Shaping an antibody Fv against a RelE/ParE family toxin

The target is a toxin of the RelE/ParE family, from a type II toxin-antitoxin system.

Target sequence: MIRSFANKQTKNVFLGIREKTVPDHLVTRARAKLDRINYAKELRDLNTPTGNRLERLVGVREERYSIRVSRGWRICFTWKDGDALNVDLNNHYK

Starting antibody Fv: VH: QVQLQQSGPELEKPGASVKISCKASGYIFIIYPMNWVKQSHGKSLEWIGLIDADDDDTSYNQKFRGKATLTVDKSSSTAYMDLLSLTSEDSAVYFCARADLYNESLDYWGSGTPVTVSS VL: DIELTQSPAIMSASPGEKVTMTCSASSSIVNVHWYQQKSGTSPKRWIYDTSNLASGVPGRFSGSGSGNSYSLTISSVEAEDDATYYCQQNYKAPVTFGSGTKVEIK

Predicted starting complex, target first:
Amino acid sequence: MIRSFANKQTKNVFLGIREKTVPDHLVTRARAKLDRINYAKELRDLNTPTGNRLERLVGVREERYSIRVSRGWRICFTWKDGDALNVDLNNHYK
Amino acid sequence: QVQLQQSGPELEKPGASVKISCKASGYIFIIYPMNWVKQSHGKSLEWIGLIDADDDDTSYNQKFRGKATLTVDKSSSTAYMDLLSLTSEDSAVYFCARADLYNESLDYWGSGTPVTVSS
Amino acid sequence: DIELTQSPAIMSASPGEKVTMTCSASSSIVNVHWYQQKSGTSPKRWIYDTSNLASGVPGRFSGSGSGNSYSLTISSVEAEDDATYYCQQNYKAPVTFGSGTKVEIK
Repeated sequence: MIRSFANKQTKNVFLGIREKTVPDHLVTRARAKLDRINYAKELRDLNTPTGNRLERLVGVREERYSIRVSRGWRICFTWKDGDALNVDLNNHYK
Repeated sequence: QVQLQQSGPELEKPGASVKISCKASGYIFIIYPMNWVKQSHGKSLEWIGLIDADDDDTSYNQKFRGKATLTVDKSSSTAYMDLLSLTSEDSAVYFCARADLYNESLDYWGSGTPVTVSS
Repeated sequence: DIELTQSPAIMSASPGEKVTMTCSASSSIVNVHWYQQKSGTSPKRWIYDTSNLASGVPGRFSGSGSGNSYSLTISSVEAEDDATYYCQQNYKAPVTFGSGTKVEIK
């Protein structure tokens, strides 16, 4: 379950509140990915579907992961005890 | 109503190439990835790969690398698959299929394009 | 590659019978999806995420399973259920399908 967001942009997309900083054509896909993170019970649940391209982020002190939304857009999150923390929809990686 | 309209049957000689089209309608084309699936007569379904119509990113089954090439034309909402260097093993029905955004199951399928490679 | 083994390959049933078919994965996965294909037609999404019926699928169909073992059940078969049913995994690339279970009615 998602317990926290890294920023208002990500929270607004998840809640269906209009967010001008995210391209409209990505919002539908990003919401679907955020919903999968919210309902995941175990980290391995996010291997499905394969389009997530689940990866562990290297060079960070937390157990942090990302899943792909599109080229240049990812959702990053910390996984702890069945929960997703500091969930961040961004285009800063790759 | 979501529809995937595929190009018609192909009859080719060994060594030729074919280009199969899949025209999408009834949804916003760039939102949903397009998959391609092979069905040989009397055999199960084989996943060829997918293309993300938003950014042209592709993912291939290793079996089909060098055999199949996936492209899109956003302006016509059409996905394409090129099959190269045809052999009799390429004789099959080829489907395009749209991936569901939540689970990437194949929620809508084209009618199929039969390809026959003569000896 | 994750291999999906479907059993039985072919079965016969009379109207009103309960049928169950299985899909076994070569390693543990999270979900399967099921497709129905009638002779000469394209596959249709039938069940997704193991147990969710696709739109328009009759309530007599159900799916279950976890890990390596999944099943599709028809509680009381009807003539229109005469088809081949394929399972699919998309847990690990490449996406793979089972070999199918052909259900012949009467």

Residues are numbered sequentially along each chain, not by an antibody convention. All structures and binding effects here are computed from modelled complexes, and none is measured.

The starting design sits against an arginine-rich surface. Heavy-chain CDR-H1 and CDR-H3 lie along the target helix running from His25 to Arg36, while the aspartates of CDR-H2 pair with target Arg29, Arg53 and Arg68. The light chain covers the target stretch from Arg44 to Thr50 and also reaches Arg36. Each variant makes one change to the working design, the best so far, and is compared with it.

1. What does heavy-chain Asp57→Leu do in CDR-H2? Result: it is predicted to weaken binding. The aspartate forms salt bridges with target Arg53 and Arg68, whereas leucine can only rest against Arg68. New contacts appear elsewhere, including hydrogen bonds to target Ser70 and Thr48, but they apparently cannot make up for the lost charge pairing. Asp57 stays.

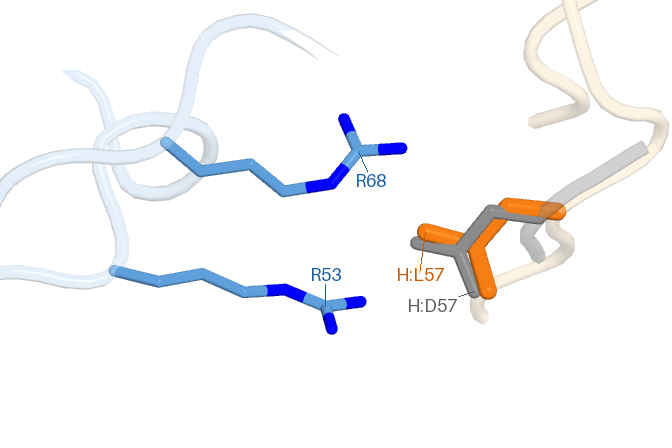
Heavy-chain Asp57→Leu beside target Arg53 and Arg68, with the old side chain gray, the new one orange and the target's residues blue. Here and below, any dashes link polar atoms that lie close in one sampled model; the text follows the consensus of the predictions, so the two can differ.

2. How does light-chain Tyr91→Gln fare in CDR-L3? Result: the calculation strongly disfavors it. Tyrosine hydrogen-bonds to target Arg44 and Asn47 and lies against Asn47. With glutamine, the complex cannot be modelled reliably, so its contacts are unknown. Glutamine can form hydrogen bonds too, which suggests that the ring may be what is missed. Tyr91 is retained.

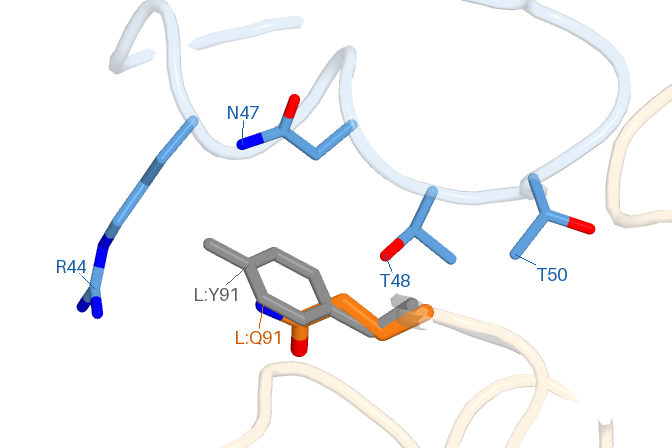
Light-chain Tyr91→Gln with target Arg44, Asn47, Thr48 and Thr50.

3. What follows from heavy-chain Asp55→Glu in CDR-H2? Result: predicted binding is about the same. Aspartate pairs with target Arg68, leans on Arg71 and hydrogen-bonds to the Arg71 backbone. The longer glutamate preserves these contacts, adds a salt bridge with Arg71 and reaches Ser70 and Gly72. The extra contacts bring no clear gain, and the working design keeps aspartate.

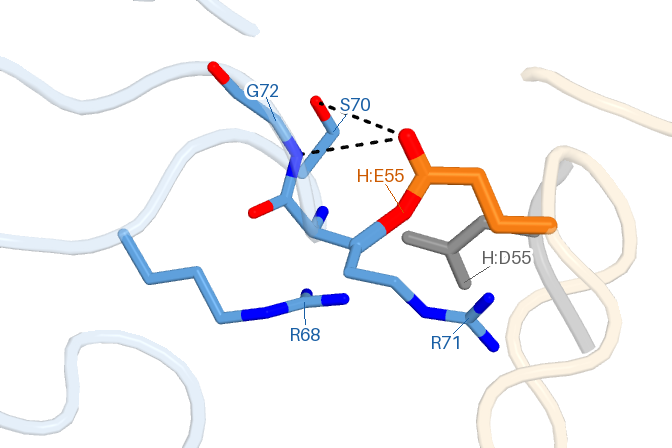
Heavy-chain Asp55→Glu among target Arg68, Ser70, Arg71 and Gly72.

4. In CDR-H3, what is the effect of heavy-chain Asn103→Ala? Result: the change is predicted to stabilize the complex. Both side chains only graze target Arg36 and Pro49, so the contacts do not explain the gain. One possibility is that alanine suits the loop's shape, between the contacting heavy-chain residues Tyr102 and Glu104. Ala103 joins the working design.

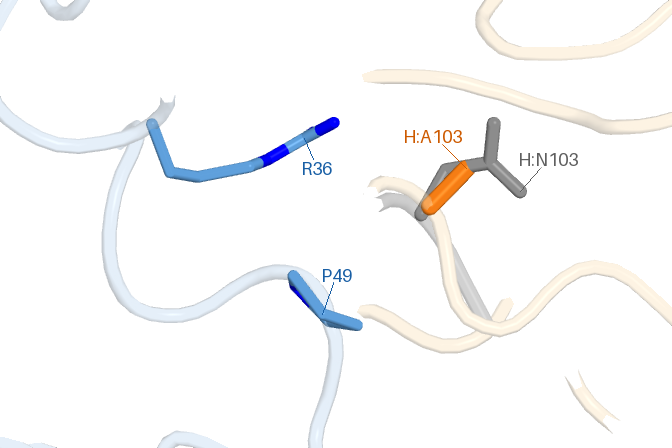
Heavy-chain Asn103→Ala near target Arg36 and Pro49.

5. What happens with heavy-chain Pro33→Phe in CDR-H1? Result: the calculation favors it. Proline makes no consistent contact with the target, while the larger phenylalanine brushes target Arg29, Gly51 and Arg68. Meanwhile, heavy-chain Leu101 leaves Arg29, and heavy-chain Ser59 loses a hydrogen bond to target Arg53. The ring may fill spare room at the interface, though such light contacts leave that uncertain. Phe33 is carried forward.

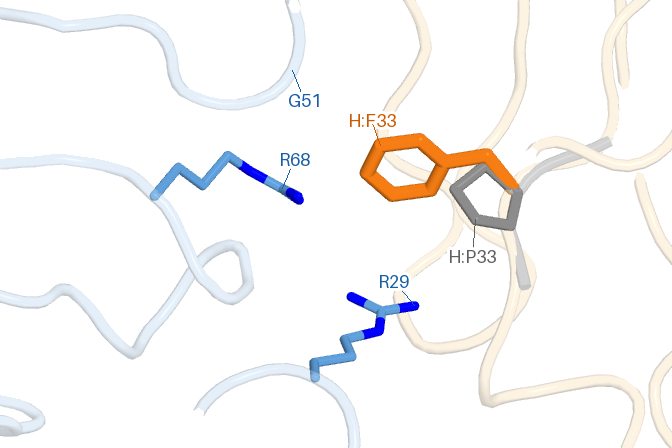
Heavy-chain Pro33→Phe facing target Arg29, Gly51 and Arg68.

6. How does light-chain Tyr91→Asn compare? Result: weaker binding is predicted. Tyrosine lies against target Arg44 and Asn47 and hydrogen-bonds to both. The shorter asparagine gives up these partners and instead touches and hydrogen-bonds to target Thr48. As with glutamine, an amide seems a poor substitute for a broad aromatic side chain, and tyrosine remains.

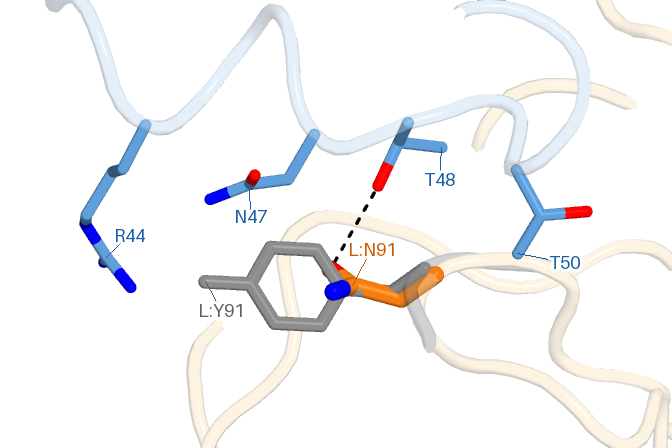
Light-chain Tyr91→Asn with target Arg44, Asn47, Thr48 and Thr50.

7. What comes of heavy-chain Asp54→Glu in CDR-H2? Result: the calculation shows no clear preference. Both acids hydrogen-bond to target His25, and glutamate's extra length also brings it against His25 and Leu26. That added surface contact is apparently too little to matter, so the change is not adopted.

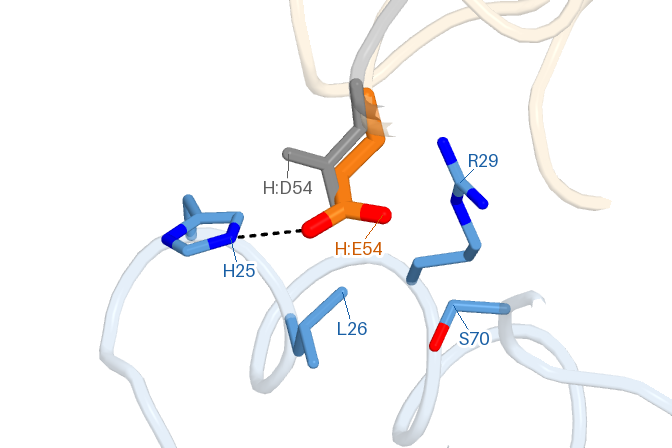
Heavy-chain Asp54→Glu beside target His25, Leu26, Arg29 and Ser70.

8. At the same position, what does heavy-chain Asp54→Met do? Result: it is predicted to strengthen binding. Methionine gives up the hydrogen bond to target His25 and settles against His25, Leu26 and Arg29. Elsewhere, heavy-chain Ser59 regains its bond to target Arg53, and heavy-chain Ile30 loses a backbone bond to Arg29. Since glutamate reaches Leu26 without benefit, the likely advantage is a flexible, nonpolar side chain covering this partly hydrophobic patch. Met54 enters the working design.

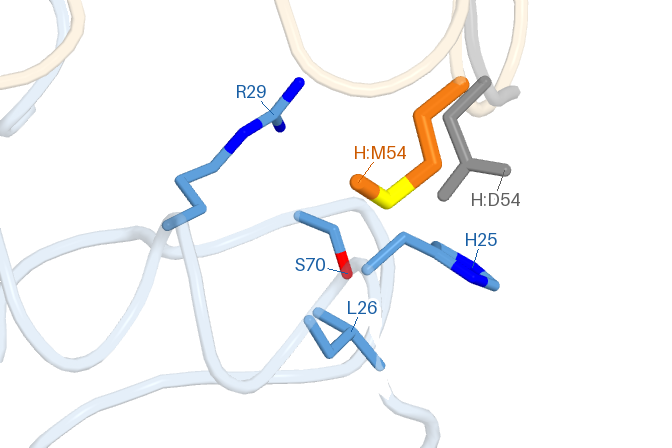
Heavy-chain Asp54→Met beside target His25, Leu26, Arg29 and Ser70.

9. How does the complex respond to heavy-chain Ile31→His in CDR-H1? Result: its predicted stability is essentially unchanged. Isoleucine touches target His25 and Thr28, and histidine keeps only the His25 contact. The hydrogen bond to target Arg29 survives because it comes from the binder's backbone, which may explain the tolerance. Ile31 stays.

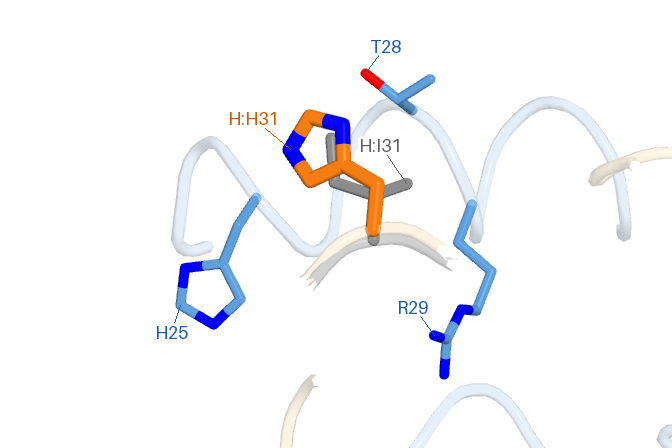
Heavy-chain Ile31→His along target His25, Thr28 and Arg29.

10. What does heavy-chain Asp55→Glu do now that Ala103, Phe33 and Met54 are present? Result: it is predicted to destabilize the complex. Glutamate still pairs with target Arg68 and contacts Ser70 and Arg71, but its heavy-chain neighbors lose interactions. Asp52 gives up its salt bridge with Arg68, and both Asp57 and Ser59 let go of target Arg53. The longer acid probably unsettles this network in its present arrangement, showing how a once neutral change can depend on its surroundings. Asp55 is kept.

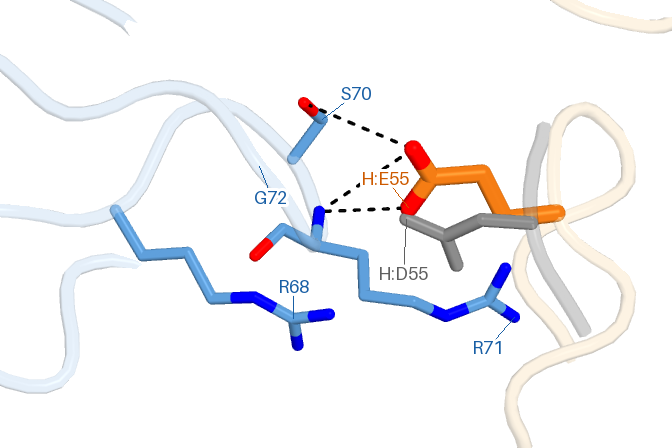
Heavy-chain Asp55→Glu among target Arg68, Ser70, Arg71 and Gly72.

11. In CDR-L2, how does light-chain Asp49→Tyr fare? Result: the calculation disfavors it. Aspartate forms a salt bridge with target Arg36. Tyrosine lies against that arginine and hydrogen-bonds to it, but offers no countercharge. Heavy-chain Tyr102 also loses its backbone bond to Arg36, among other losses. This arginine appears better served by a compact acid, and Asp49 remains.

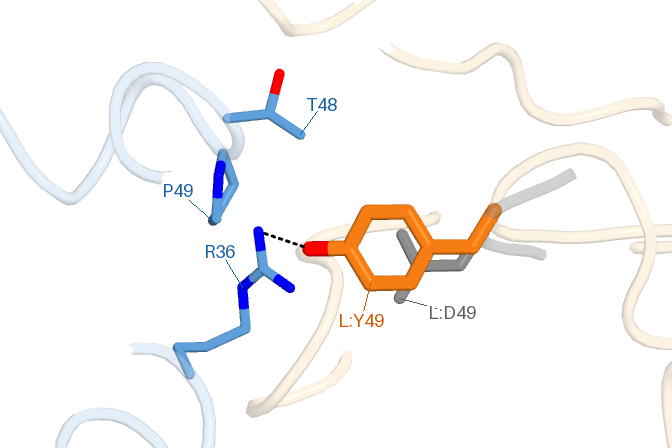
Light-chain Asp49→Tyr with target Arg36, Thr48 and Pro49.

12. What is the effect of light-chain Val95→Thr in CDR-L3? Result: predicted binding hardly moves. Valine only skims target Thr50, and the similarly shaped but more polar threonine makes no lasting contact. The position seems to contribute little directly, and the working design keeps valine.

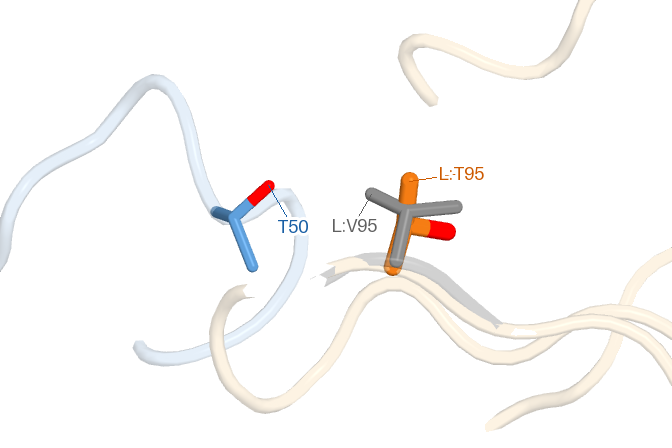
Light-chain Val95→Thr near target Thr50.

13. What happens with heavy-chain Ile31→Val? Result: the calculation rates the two about equally. Valine is one carbon smaller, yet it preserves the contacts with target His25 and Thr28 and the backbone hydrogen bond to Arg29. Together with the histidine variant, this suggests some freedom in the choice of side chain here. Isoleucine is retained.

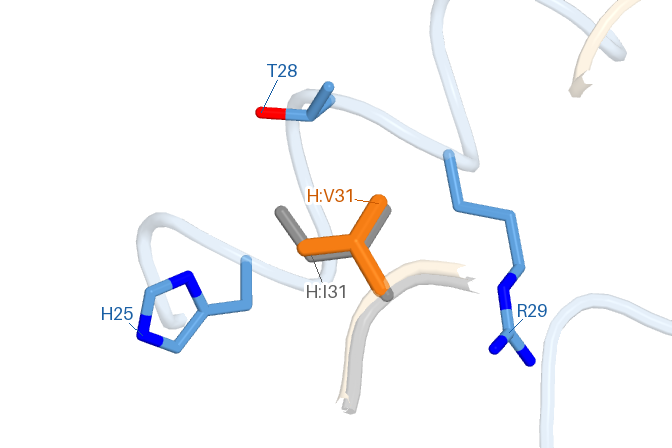
Heavy-chain Ile31→Val along target His25, Thr28 and Arg29.

14. What follows from heavy-chain Glu104→Asp in CDR-H3? Result: binding is predicted to weaken. Glutamate forms a salt bridge with target Lys33, rests against Pro49 and hydrogen-bonds to the Gly51 backbone. Aspartate keeps the Gly51 bond and finds Thr48, but loses Lys33 and Pro49, while several contacts shift elsewhere. The charge is the same, so reach is the likely issue. Glu104 stays.

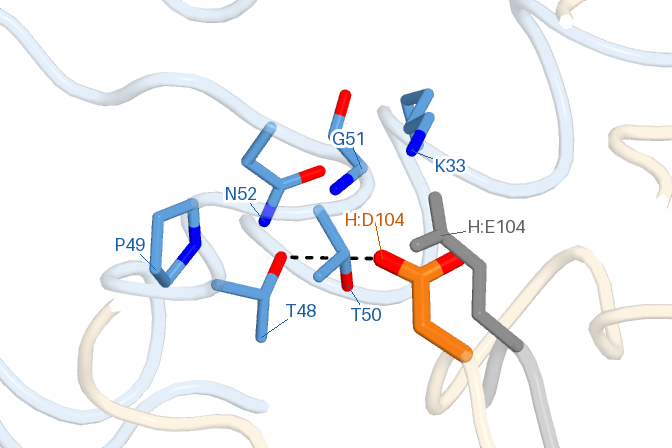
Heavy-chain Glu104→Asp with target Lys33, Thr48, Pro49 and Gly51.

15. How does light-chain Asn90→Gly compare in CDR-L3? Result: it is predicted to destabilize the complex substantially. The backbone-to-backbone hydrogen bond with target Thr50 persists, but the side-chain contact with Pro49 disappears. Farther off, heavy-chain Asp57 loses a salt bridge with target Arg71, and light-chain Val30 leaves target Asp45. Glycine may both leave a gap and loosen the loop, which could account for so large an effect. Asn90 is kept.

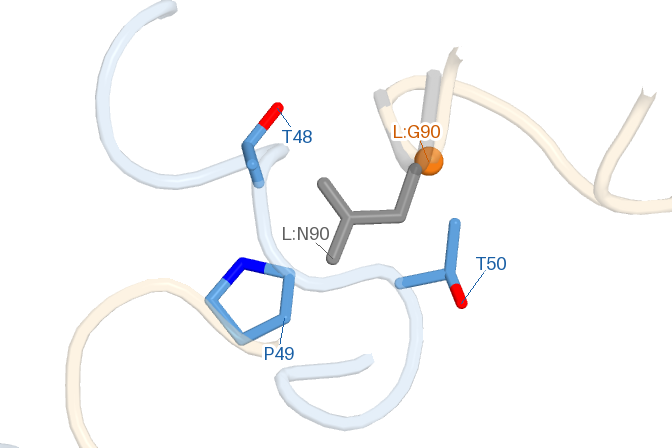
Light-chain Asn90→Gly beside target Thr48, Pro49 and Thr50.

16. What does light-chain Tyr91→Arg do? Result: this variant is disfavored by the calculation. Arginine still lies against target Asn47, but tyrosine's hydrogen bonds to Arg44 and Asn47 are gone, and light-chain Ser28 also loses its bonds to Arg44. The side chain lacks an aromatic ring, and its positive charge may sit poorly near Arg44. Tyrosine stays in place.

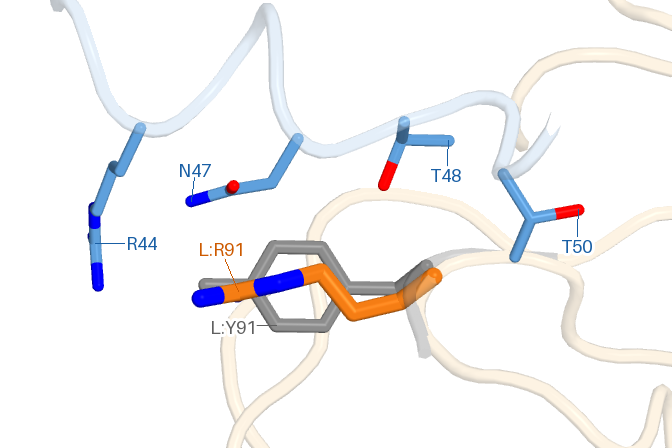
Light-chain Tyr91→Arg with target Arg44, Asn47, Thr48 and Thr50.

17. What comes of light-chain Tyr91→Phe? Result: predicted binding is much as before. Without the hydroxyl, the hydrogen bonds to target Arg44 and Asn47 vanish, yet the ring rests against both residues. Set beside glutamine, asparagine and arginine, this points to aromatic contact as the main contribution, with the hydroxyl dispensable. The working design retains tyrosine.

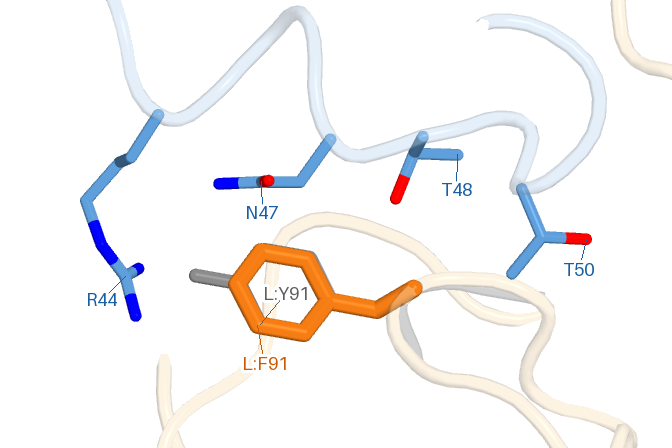
Light-chain Tyr91→Phe with target Arg44, Asn47, Thr48 and Thr50.

18. In CDR-H1, what is the effect of heavy-chain Tyr32→Phe? Result: the calculation finds little difference. Either ring makes only glancing contact with target Arg29, so the hydroxyl appears to have no real role at the interface. Tyr32 remains.

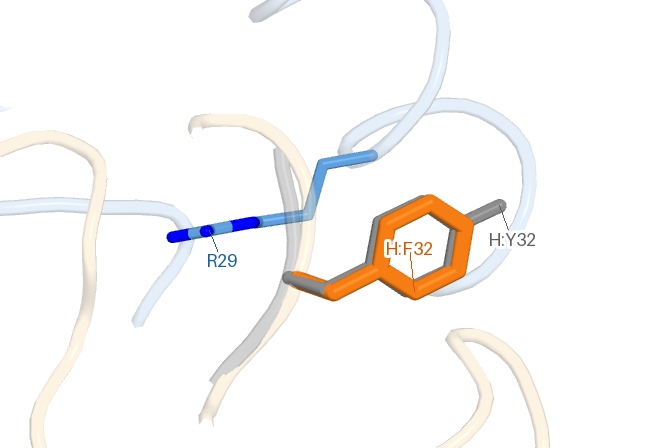
Heavy-chain Tyr32→Phe near target Arg29.

The best design overall comes from variant 8 and carries heavy-chain Pro33→Phe, Asp54→Met and Asn103→Ala, with the light chain unchanged. The calculation favors it by a wide margin over the start, and its interface is modelled with confidence. In that model, Phe33 and Met54 both rest against target Arg29.

Final design: VH: QVQLQQSGPELEKPGASVKISCKASGYIFIIYFMNWVKQSHGKSLEWIGLIDAMDDDTSYNQKFRGKATLTVDKSSSTAYMDLLSLTSEDSAVYFCARADLYAESLDYWGSGTPVTVSS VL: DIELTQSPAIMSASPGEKVTMTCSASSSIVNVHWYQQKSGTSPKRWIYDTSNLASGVPGRFSGSGSGNSYSLTISSVEAEDDATYYCQQNYKAPVTFGSGTKVEIK

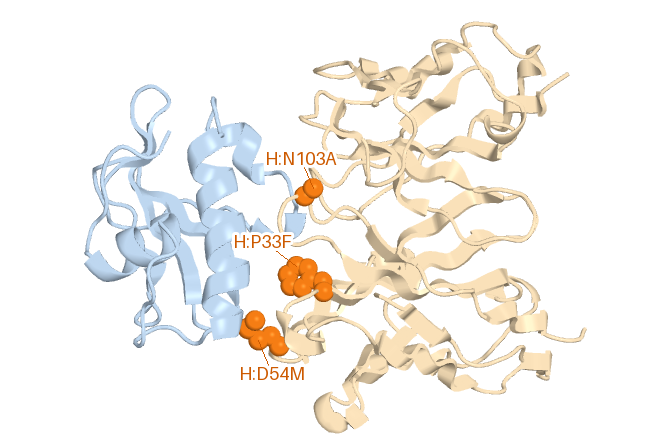
The whole final complex, with the target pale blue, the binder pale orange and the side chains that differ from the start as orange spheres.

What does this target want from a binder? The predictions favor acids of suitable length opposite its positive charges. Heavy-chain Asp52, Asp55 and Asp57 together engage target Arg29, Arg53, Arg68 and Arg71. Light-chain Asp49 meets target Arg36, and heavy-chain position 104 does better with glutamate, which reaches target Lys33.

Around these charges, the predictions favor close side-chain contact: an aromatic ring at light-chain 91 against target Arg44 and Asn47, asparagine at light-chain 90 against target Pro49, and methionine at heavy-chain 54 over target His25, Leu26 and Arg29. Phenylalanine is preferred at heavy-chain 33 and alanine at heavy-chain 103, for less certain reasons. Heavy-chain 31 and 32 and light-chain 95 tolerate the changes tried.

The predictions argue against removing the charge at heavy-chain 57 or light-chain 49, shortening heavy-chain Glu104, or lengthening heavy-chain Asp55 in the final design. Above all, they disfavor glycine at light-chain 90 and the loss of the ring at light-chain 91, especially to glutamine.